# Pairing a minibinder with a WD40 strand and its charged loops

The target was the anaphase-promoting complex subunit 4-like WD40 domain-containing protein from Mesangiospermae (flowering plants), possibly only one domain of it. Structures and outcomes alike were computed: nothing was tested at the bench, and each effect was judged from how a structure prediction model rated the interface.

Target sequence: MFFFSGGKCQVVELSGENINITYKHDGTHIAVGNKEDELTIVDVRKLKPVHKQKFPYEINEIAWNKTGDLFFITTGLGFVEVVNYPSLDVVCKLNAHTAGCYCIAMDPLDRYFAVGSADSLVSLWNVKELLCIKTFTKLEWPVRTVSFNHTGEFIAYASEDPFIDIANIQTGRSIHQIPCKAAMNSVEWNPKYNLLAYAGDDKNKYQADDGVFRIFGFEST

The site posed a mixed chemical problem. Target Phe2, Phe4, Phe213 and Ile215 offered greasy surface, which rewards nonpolar side chains that cover it. Around them lay charged and polar groups, including Glu188, Asn190, Lys192, Arg214 and Asp210, which need partners of matching character. A binder had to satisfy both.

The starting design was a 67-residue minibinder with one strand and three helices.

Starting design: MEISFRSFEDLIRFLRDFVEQTDDEEQPQWAFRIAFIAFRSSLSSRKGRDGDRELLAELLELIARKS

Modelled complex:
């Protein structure tokens, strides 16, 4: 249950335990995924669901493209569903990985998207062609989170590995690794600056102030 | 350089100042997403969860006023 505000703090009635929330870029709709593998699309102004759909398989992270006429659903079966919006027609299913797809990020320049998987790989896809271009392979544990920086030059991705890898999209090479004491569940680049927010579960609760939430940054020239 | 946050309250205070100072339309969305990420992490303790939920709601209200 989450608060969505049009100038007031309000509660939207949603079924099940909600685990994934993503805004459409224009702020008019949100997509919510729950543990029961139900997708709900909510109109933010009406505070009412405009679509509900139950899936016969695990669904994970969801992303809208920049224009909001497509969204992508990662699945536990290793494919990504590409869906038109508002029609909700399925464009295709991308057989991206041999294990479940956990996370997805959209390039801010609308050129690519990246999918992280339980097979420890991140695949990079051309948005228009829906073709895989390359993979990022520095992690050895299921990839939990992925994000593009604001220029689309870098990708950050993380897992239970003791670091976050940052790679250059064009070369495919790692440029930096942020050391981590805990598994990272989320990374998120700032939409204007090279600031990376990252958060993880503190496996050692007696060290709760070990900075389970940090912002890493560097200057862009 | 790197900034660490010890509590959810400290993070939200930082993000409120950040949202108030920015004219960029995408910065408030980022602030909400990272606040939500932190709320779901161990940064938001079970004991303080109700208070942290209120802080998150207040950030959303601030963001709505700016849009």
């Amino acid at each position: 249950m989450f608060f969505f505000s049009g100038g007031k703090c309000q509660v939207v009635e949603l079924s099940g335990e909600n685990i994934n929330i993503t805004y459409k870029h224009d702020g008019t709709h949100i997509a919510v995924g729950n543990k029961e593998d139900e997708l709900t699309i909510v109109d933010v102004r009406k505070l009412k669901p405009v679509h509900k759909q139950k899936f016969p398989y695990e669904i994970n992270e969801i992303a809208w493209n920049k224009t909001g006429d497509l969204f992508f659903i990662t699945t536990g079966l290793g494919f990504v569903e590409v869906v038109n919006y508002p029609s909700l027609d399925v464009v295709c299913k991308l057989n991206a990985h041999t294990a479940g797809c956990y996370c997805i990020a959209m390039d801010p320049l609308d050129r690519y998207f990246a999918v992280g998987s339980a097979d420890s790989l991140v695949s990079l896809w051309n948005v228009k062609e829906l073709l895989c271009i390359k993979t990022f392979t520095k992690l050895e544990w299921p990839v939990r989170t992925v994000s593009f920086n604001h220029t689309g030059e870098f990708i950050a991705y993380a897992s239970e590995d003791p670091f976050i890898d940052i790679a250059n999209i064009q070369t495919g090479r790692s440029i930096h690794q942020i050391p981590c004491k805990a598994a990272m569940n989320s990374v998120e680049w700032n939409p204007k600056y090279n600031l990376l927010a990252y958060a993880g579960d503190d496996k050692n609760k007696y060290q709760a102030d070990d900075g389970v939430f940090r912002i890493f940054g560097f200057e862009s020239t | 350089m790197e900034i660490s946050f010890r509590s959810f309250e400290d993070l939200i205070r930082f993000l409120r100042d950040f949202v108030e100072q920015t004219d960029d339309e995408e910065q408030p969305q980022w602030a909400f997403r990272i606040a939500f990420i932190a709320f779901r992490s161990s940064l938001s303790s079970r004991k303080g969860r109700d208070g942290d939920r209120e802080l998150l709601a207040e950030l959303l209200e601030l963001i709505a006023r700016k849009s």

Its Met1, Ile3 and Phe5 formed backbone-to-backbone hydrogen bonds with target Gly217, Ile215 and Phe213. Helix 2 crossed the middle of the site, with Trp30 at Trp189, Asn190 and Pro191, and Arg33 in a salt bridge with Glu188. Helix 3 lay near Phe3, Lys8 and Cys9. Each candidate below was built on the best design so far and replaced it only if it was predicted to be better.

## p.Ser4Ala + p.Gln27His + p.Gln29Asn

This candidate combined one strand swap with two on helix 2, and its predicted affinity was much lower. In the best design so far, Ser4 hydrogen-bonded to target Arg214 and Gln27 to Asn190, while Gln29 only grazed His25. The model gave no dependable placement for the new side chains. Alanine cannot make a side-chain hydrogen bond, which may have contributed, but the three effects could not be separated.

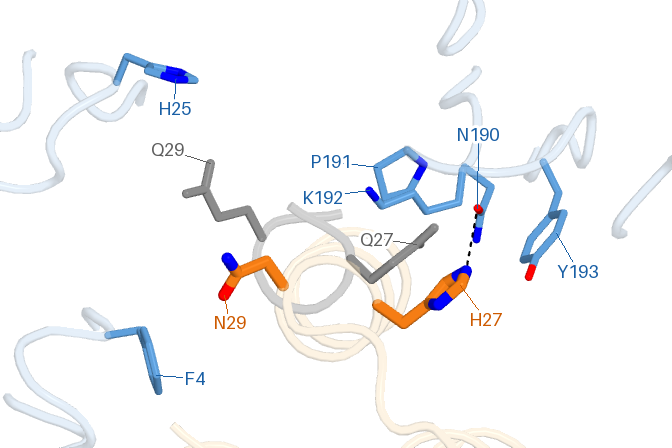
Close-up of p.Gln27His and p.Gln29Asn near target Asn190, Pro191 and His25, with the old side chains in gray, the new ones in orange and the target's residues in blue. Here and below, any dashes link polar atoms that lie close in one sampled model; a bond that most other predictions lack is treated as absent in the text.

## p.Trp30Val + p.Arg40Ile + p.Ala64Gln

With two swaps on helix 2 and one on helix 3, the modelled interaction became much weaker. Trp30 had covered target Trp189, Asn190 and Pro191 and hydrogen-bonded to the backbone of Glu188 and Trp189. Arg40 had reached the backbone of Ile19, and Ala64 sat at the margin by Gly7. The new pose was too uncertain to read, though valine is much smaller than tryptophan and has no hydrogen-bonding side chain, a likely part of the loss.

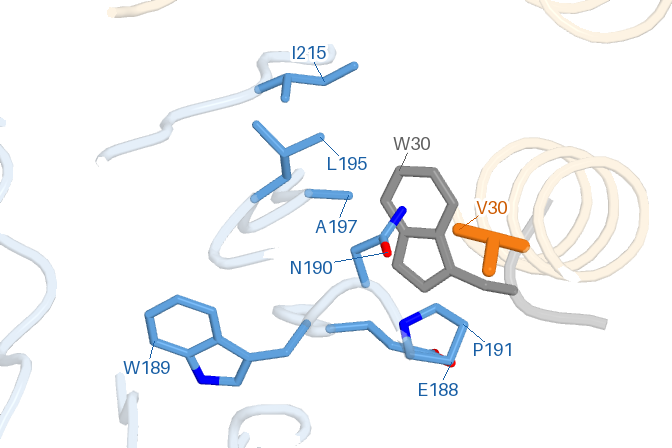
Close-up of p.Trp30Val beside target Glu188, Trp189, Asn190 and Pro191.

## p.Phe36Ile + p.Arg40Pro

These two helix 2 swaps were together expected to reduce affinity greatly. Phe36 had packed against target Phe2 and Ile21, and Arg40 had hydrogen-bonded to the backbone of Ile19; neither replacement kept a lasting contact. The binder also shifted, losing Arg33 from Glu188 and Leu43 from Phe213 while Phe14, Phe32 and Leu60 found new nonpolar neighbors. Proline disfavors a regular helix, so it may have driven the change, but the pair was never split.

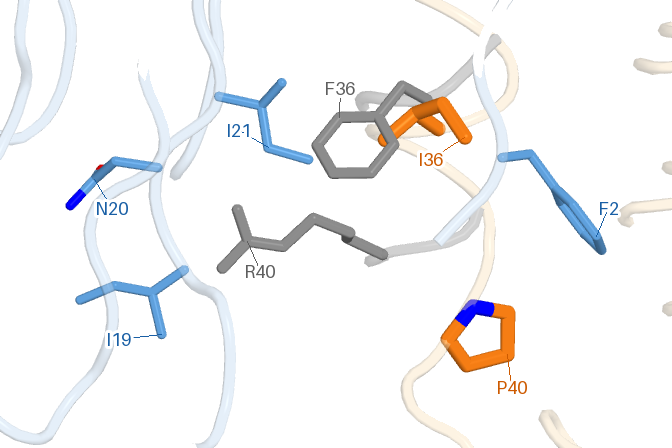
Close-up of p.Arg40Pro and p.Phe36Ile near target Phe2, Ile19 and Ile21.

## p.Phe18Leu + p.Gln27Arg + p.Ala57Ile

One swap on each helix made up this candidate, and predicted affinity fell sharply. Phe18 had merely brushed target Asn190, whereas Gln27 had hydrogen-bonded to Asn190 and packed against Pro191, and Ala57 had lain against Phe3. No replacement could be placed with confidence. Arginine brought positive charge close to target Lys192, a plausible penalty, yet the larger isoleucine could equally have been at fault.

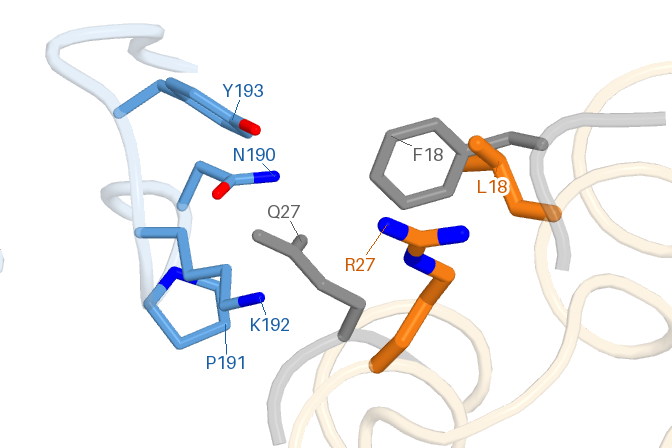
Close-up of p.Gln27Arg and p.Phe18Leu near target Asn190, Pro191 and Lys192.

## p.Glu2Lys + p.Arg33His + p.Arg40Ala

Here three charged residues changed at once, and the combination was predicted to be very harmful. Glu2 had packed on target Arg214 and hydrogen-bonded to Tyr198; Lys2 still packed on Arg214 but now placed like charges together. His33 kept a hydrogen bond to Glu188 in place of Arg33's salt bridge, and Ala40 lost the link to Ile19. The charge clash at Arg214 was a reasonable suspect, though not an isolated one.

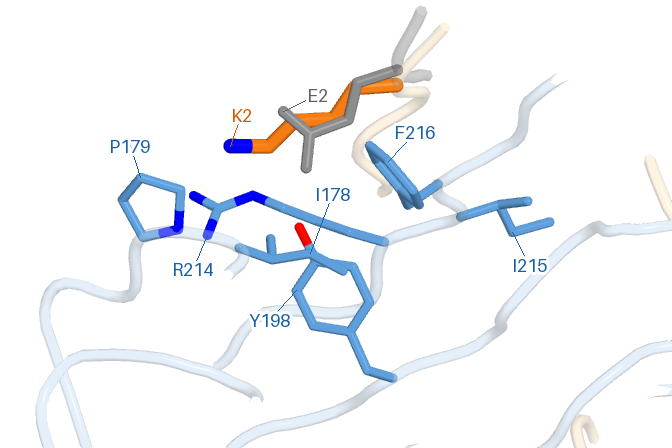
Close-up of p.Glu2Lys beside target Tyr198 and Arg214.

## p.Arg6Gln + p.Arg40Leu

A loop swap joined one on helix 2, and predicted affinity was lower, though not drastically so. Arg6 had made no steady contact, and Gln6 only skimmed target Asp210. Arg40's hydrogen bond to the backbone of Ile19 disappeared, leaving Leu40 with a glancing touch there. The contacts did not settle which swap was responsible, and the best design so far remained in place.

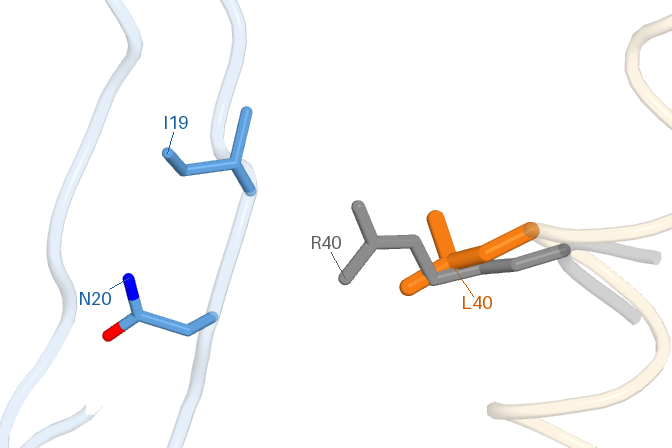
Close-up of p.Arg40Leu beside target Ile19 and Asn20.

## p.Trp30Gln + p.Leu60Tyr

With helix 2 and helix 3 each changed once, the modelled interaction weakened severely. Trp30 had its broad contact with target Trp189, Asn190 and Pro191 to lose, while Leu60 had only brushed Phe3. Neither new side chain had a trustworthy position. Glutamine can form hydrogen bonds but lacks tryptophan's aromatic surface, which may explain part of the drop; the added tyrosine kept that from being certain.

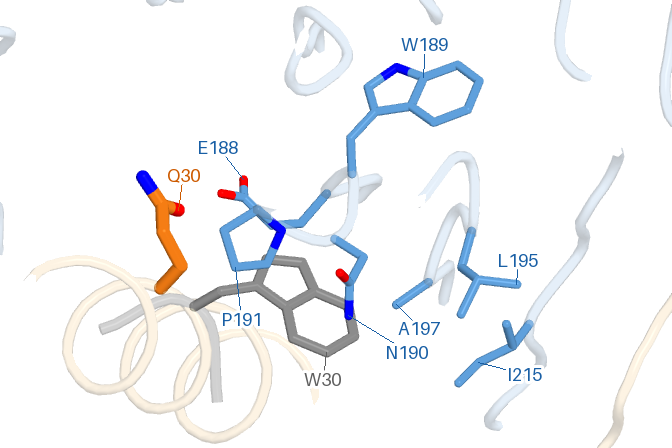
Close-up of p.Trp30Gln beside target Glu188, Trp189, Asn190 and Pro191.

## p.Ile3Met + p.Asp24Pro + p.Leu43Arg

This candidate altered the strand, a loop and helix 2, and its predicted affinity was far lower. Ile3 had paired backbone to backbone with target Ile215, Asp24 had lain near Lys192, and Leu43 had packed against Phe213. The model could not place the replacements reliably. Putting a charged arginine where leucine had met an aromatic ring probably did not help, but two other changes came with it.

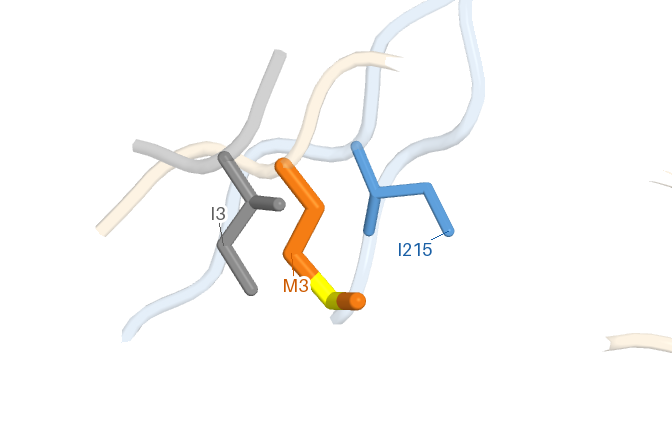
Close-up of p.Ile3Met beside target Ile215.

## p.Phe5Asn + p.Leu11Phe

One swap in the strand and one in helix 1 gave a candidate expected to reduce affinity, by a plain margin. Phe5 had packed on target Phe213 and Ile215 and hydrogen-bonded through its backbone to Phe213; Asn5 held none of this steadily. Phe11 still packed on Phe213, as Leu11 had. The pose moved, costing Ser4 its bond to Arg214 and Leu43 its packing. A polar asparagine suited this greasy patch poorly, which fits the result.

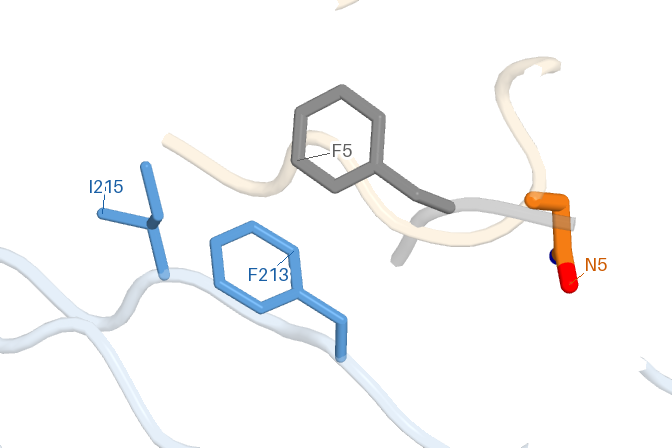
Close-up of p.Phe5Asn beside target Phe213 and Ile215.

## p.Leu11Trp + p.Trp30Met

A tryptophan entered helix 1 while another left helix 2, and together the swaps were predicted to be very harmful. Leu11 had rested on target Phe213; Trp30 had spanned Trp189, Asn190 and Pro191. The new arrangement was not predicted with confidence. Methionine is nonpolar but has neither an aromatic ring nor tryptophan's hydrogen-bonding group, so its loss from position 30 may have mattered, although the bulkier residue 11 confused the picture.

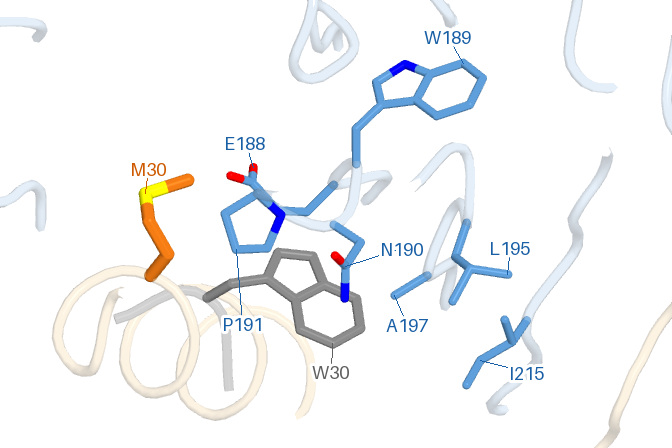
Close-up of p.Trp30Met beside target Glu188, Trp189, Asn190 and Pro191.

## p.Phe5Val + p.Ala64Gln

Pairing a strand swap with one on helix 3 made predicted affinity much lower. Val5 preserved the backbone hydrogen bond with target Phe213 and still packed there, but no longer reached Ile215. Gln64 gained a hydrogen bond to the backbone of Val44 and packed on Leu47. These gains did not rescue the candidate. Valine's smaller nonpolar surface was one possible reason, with the change at 64 another.

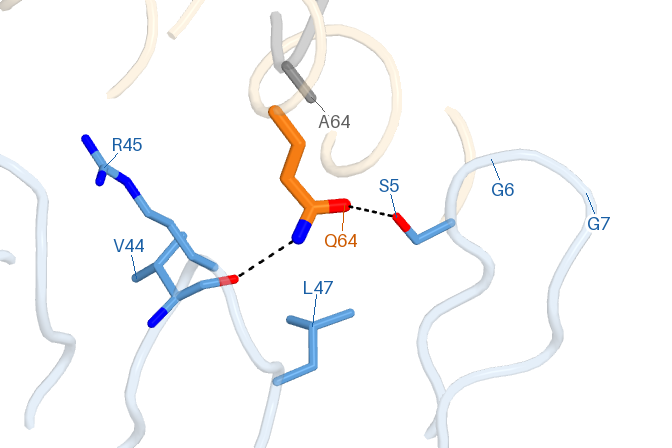
Close-up of p.Ala64Gln near target Gly7, Val44 and Leu47.

## p.Phe14Pro + p.Asp24Gly + p.Ile34Ser

Changes in helix 1, a loop and helix 2 produced a much weaker modelled interaction. Phe14 and Asp24 had sat only near target Ile215 and Lys192, and their replacements made no lasting contact. Ser34 stayed on Glu188 and Phe213 but gave up Ala197. The strand pairing also slipped: Met1 now bonded with Ile215 instead of Gly217, and Ile3 lost its partner. Proline within a helix may have disturbed the fold, but the cause was not isolated.

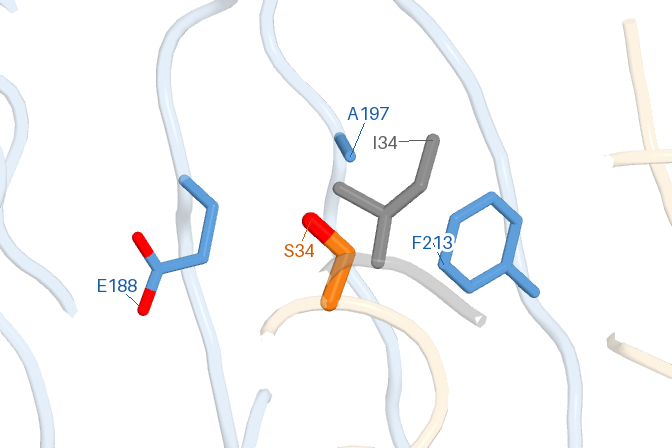
Close-up of p.Ile34Ser beside target Glu188, Ala197 and Phe213.

## p.Gln29Ala + p.Leu60Phe

This pair, on helices 2 and 3, was predicted to be harmless, leaving affinity about where it was. Gln29 had scarcely met target His25, so Ala29 gave up little. Phe60 packed on Phe4 and Cys9, where Leu60 had only grazed Phe3, but Arg33 no longer packed on Glu188. Gain and loss may have offset each other. The best design so far did not change.

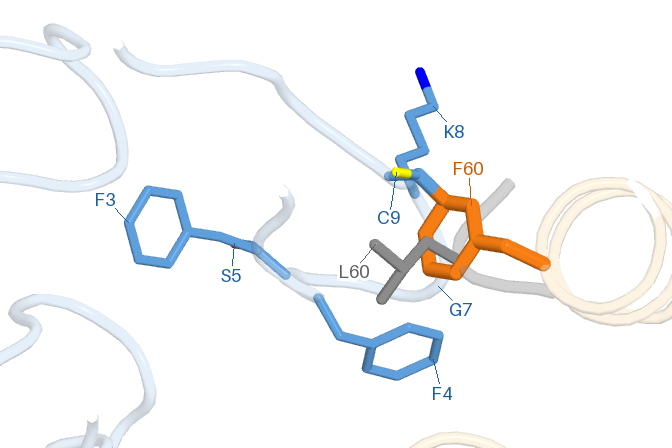
Close-up of p.Leu60Phe near target Phe3, Phe4 and Cys9.

## p.Phe5Ile + p.Ile37His + p.Leu43Met

One strand swap and two on helix 2 were together expected to reduce affinity greatly. Phe5 had covered target Phe213 and Ile215, Ile37 had packed on Ser186, and Leu43 had met Phe213. The replacements had no dependable pose. Isoleucine is nonpolar but lacks the aromatic ring of phenylalanine, and histidine is more polar than the isoleucine it replaced; either could have contributed.

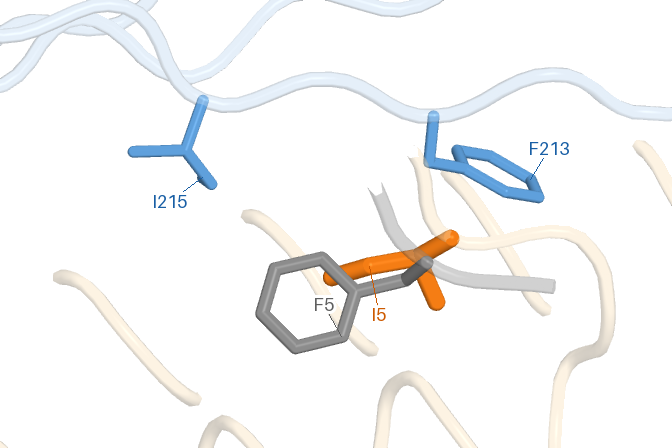
Close-up of p.Phe5Ile beside target Phe213 and Ile215.

## p.Phe18Leu + p.Arg40Met + p.Leu60Gln

Spread over all three helices, these swaps left predicted affinity essentially unchanged. Leu18 lost a marginal contact with target Asn190, and Met40 lost Arg40's hydrogen bond to the backbone of Ile19. In return, Gln60 hydrogen-bonded to the backbone of Phe3, and Phe14 packed on Ile215. The new contacts may have compensated for the lost one, so the Arg40 bond did not look indispensable.

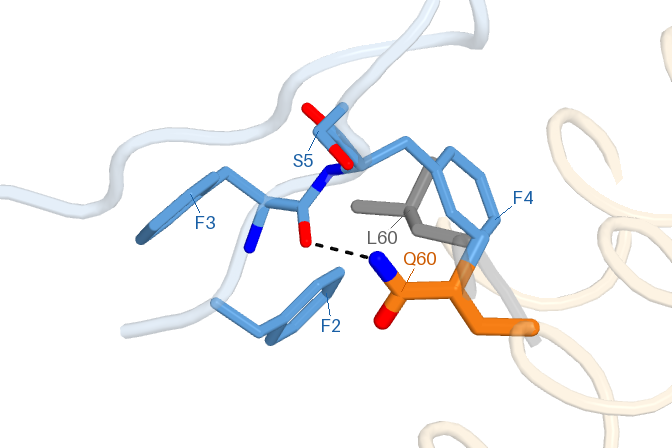
Close-up of p.Leu60Gln near target Phe2, Phe3 and Phe4.

## p.Gln29Phe + p.Ile34Phe + p.Glu61Asp

Two phenylalanines on helix 2 and a shorter acid on helix 3 made predicted affinity much higher, and this candidate became the best design so far. Phe29 packed on target Phe4, which Gln29 had not touched. Phe34 kept Ala197 and Phe213 and added Arg214 and Ile215, though it left Glu188. Asp61 only grazed Cys9, where Glu61 had packed and hydrogen-bonded. The pose shifted: Phe8 and Phe14 joined the nonpolar contact, while Trp30 loosened from Trp189. Extra aromatic surface was the likeliest benefit, but the three swaps were not tested apart.

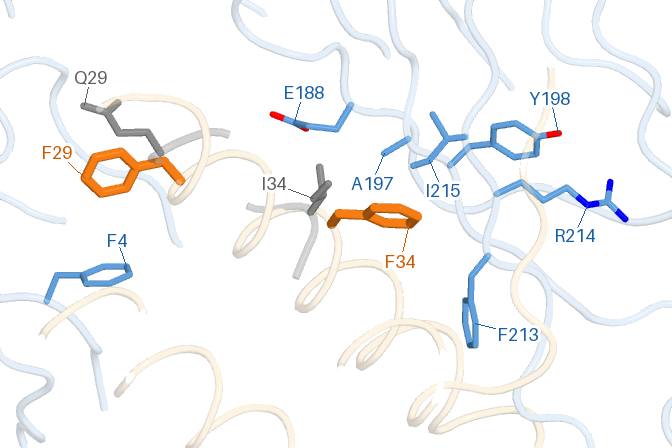
Close-up of p.Ile34Phe and p.Gln29Phe near target Phe4, Ala197, Phe213 and Ile215.

## p.Phe36Met + p.Leu60Ala

Built on that new design, one swap in helix 2 and one in helix 3 were predicted to be helpful, by a plain margin, and both were carried forward. Met36 no longer held target Ile21 as Phe36 had, yet Ala60 packed on Phe4 and Cys9, where Leu60 had met only Cys9. Trp30 regained its hydrogen bond to the backbone of Trp189, Phe32 reached Phe2, and Arg40 lost Ile19. The smaller alanine may have allowed a closer fit, but the contacts did not show which swap mattered more.

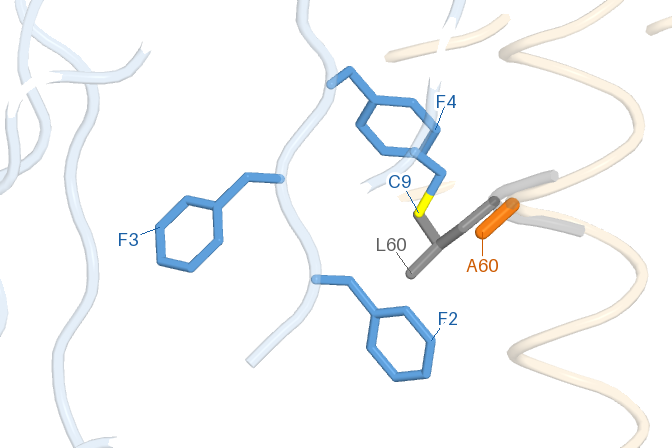
Close-up of p.Leu60Ala near target Phe2, Phe3, Phe4 and Cys9.

## p.Ile3Lys + p.Asp24Glu + p.Arg40Lys

Swaps in the strand, a loop and helix 2 brought no meaningful change in predicted affinity, so the design before them stood. Lys3 retained the backbone pairing with target Ile215. Glu24 exchanged Asp24's salt bridge with Lys192 for packing there and a hydrogen bond to Tyr193, and Lys40 hydrogen-bonded to the backbone of Ile19. Glu2 stopped packing on Arg214. Like-for-like charge at 24 and 40 plausibly kept the disturbance small.

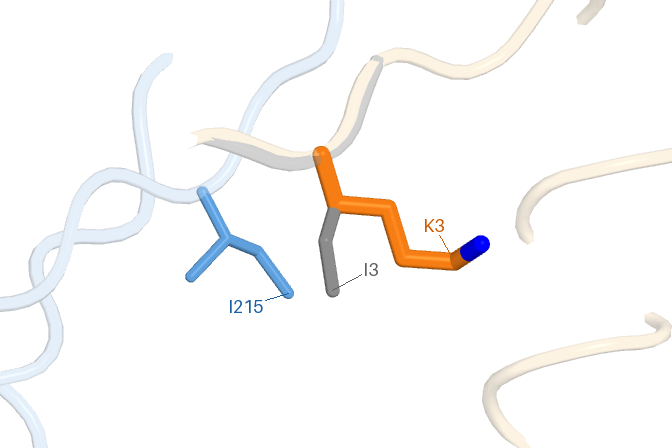
Close-up of p.Ile3Lys beside target Ile215.

## The final design

The overall best carried p.Gln29Phe + p.Ile34Phe + p.Glu61Asp + p.Phe36Met + p.Leu60Ala, and its predicted affinity was far higher than the start's.

Final design: MEISFRSFEDLIRFLRDFVEQTDDEEQPFWAFRFAMIAFRSSLSSRKGRDGDRELLAELADLIARKS

Its modelled interface kept the strand pairing and Trp30's contacts. Phe29 and Phe32 lay on target Phe4, Phe34 covered Phe213 and Ile215, and salt bridges joined Asp24 to Lys192, Arg33 to Glu188 and Arg46 to Asp210.

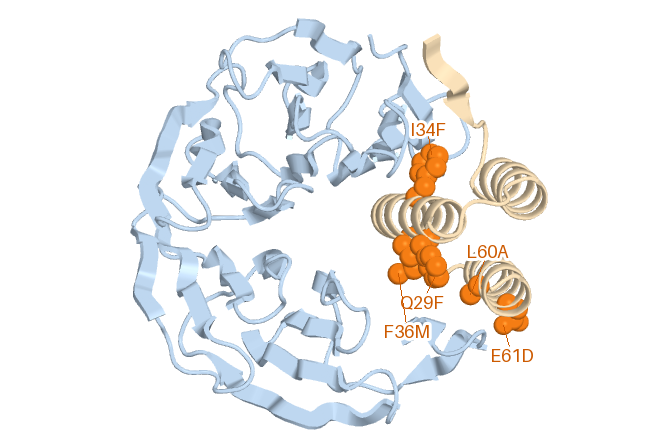
The whole final complex, with the target in pale blue, the binder in pale orange and the side chains that differ from the start as orange spheres.

## What this target wanted from a binder

The predictions favored a strand paired with target Phe213, Ile215 and Gly217, backed by aromatic side chains. Phenylalanine at position 5 looked valuable: asparagine, valine and isoleucine all appeared in weaker candidates, even though valine kept the backbone bond. Position 3 seemed more forgiving, since lysine preserved its pairing. Tryptophan at position 30 had the most consistent support, because valine, glutamine and methionine each came with a large predicted loss. Every one of those swaps had company, however, so the evidence was strong in pattern rather than proof.

On helix 2, phenylalanine at 29 and 34 was favored for covering Phe4 and the Phe213–Ile215 patch, while serine at 34 and asparagine at 29 occurred in losing combinations. Position 60 tolerated phenylalanine and glutamine, and alanine there was part of an improvement. Position 40 accepted methionine or lysine in neutral combinations, so its bond to Ile19 seemed dispensable.

Charge called for matching: an acid at 24 near Lys192, a base at 33 near Glu188, and an acid at 2 near Arg214. The predictions advised against lysine at 2, proline within the helices, and polar replacements on the greasy patch, with the caution that none of these was tested alone.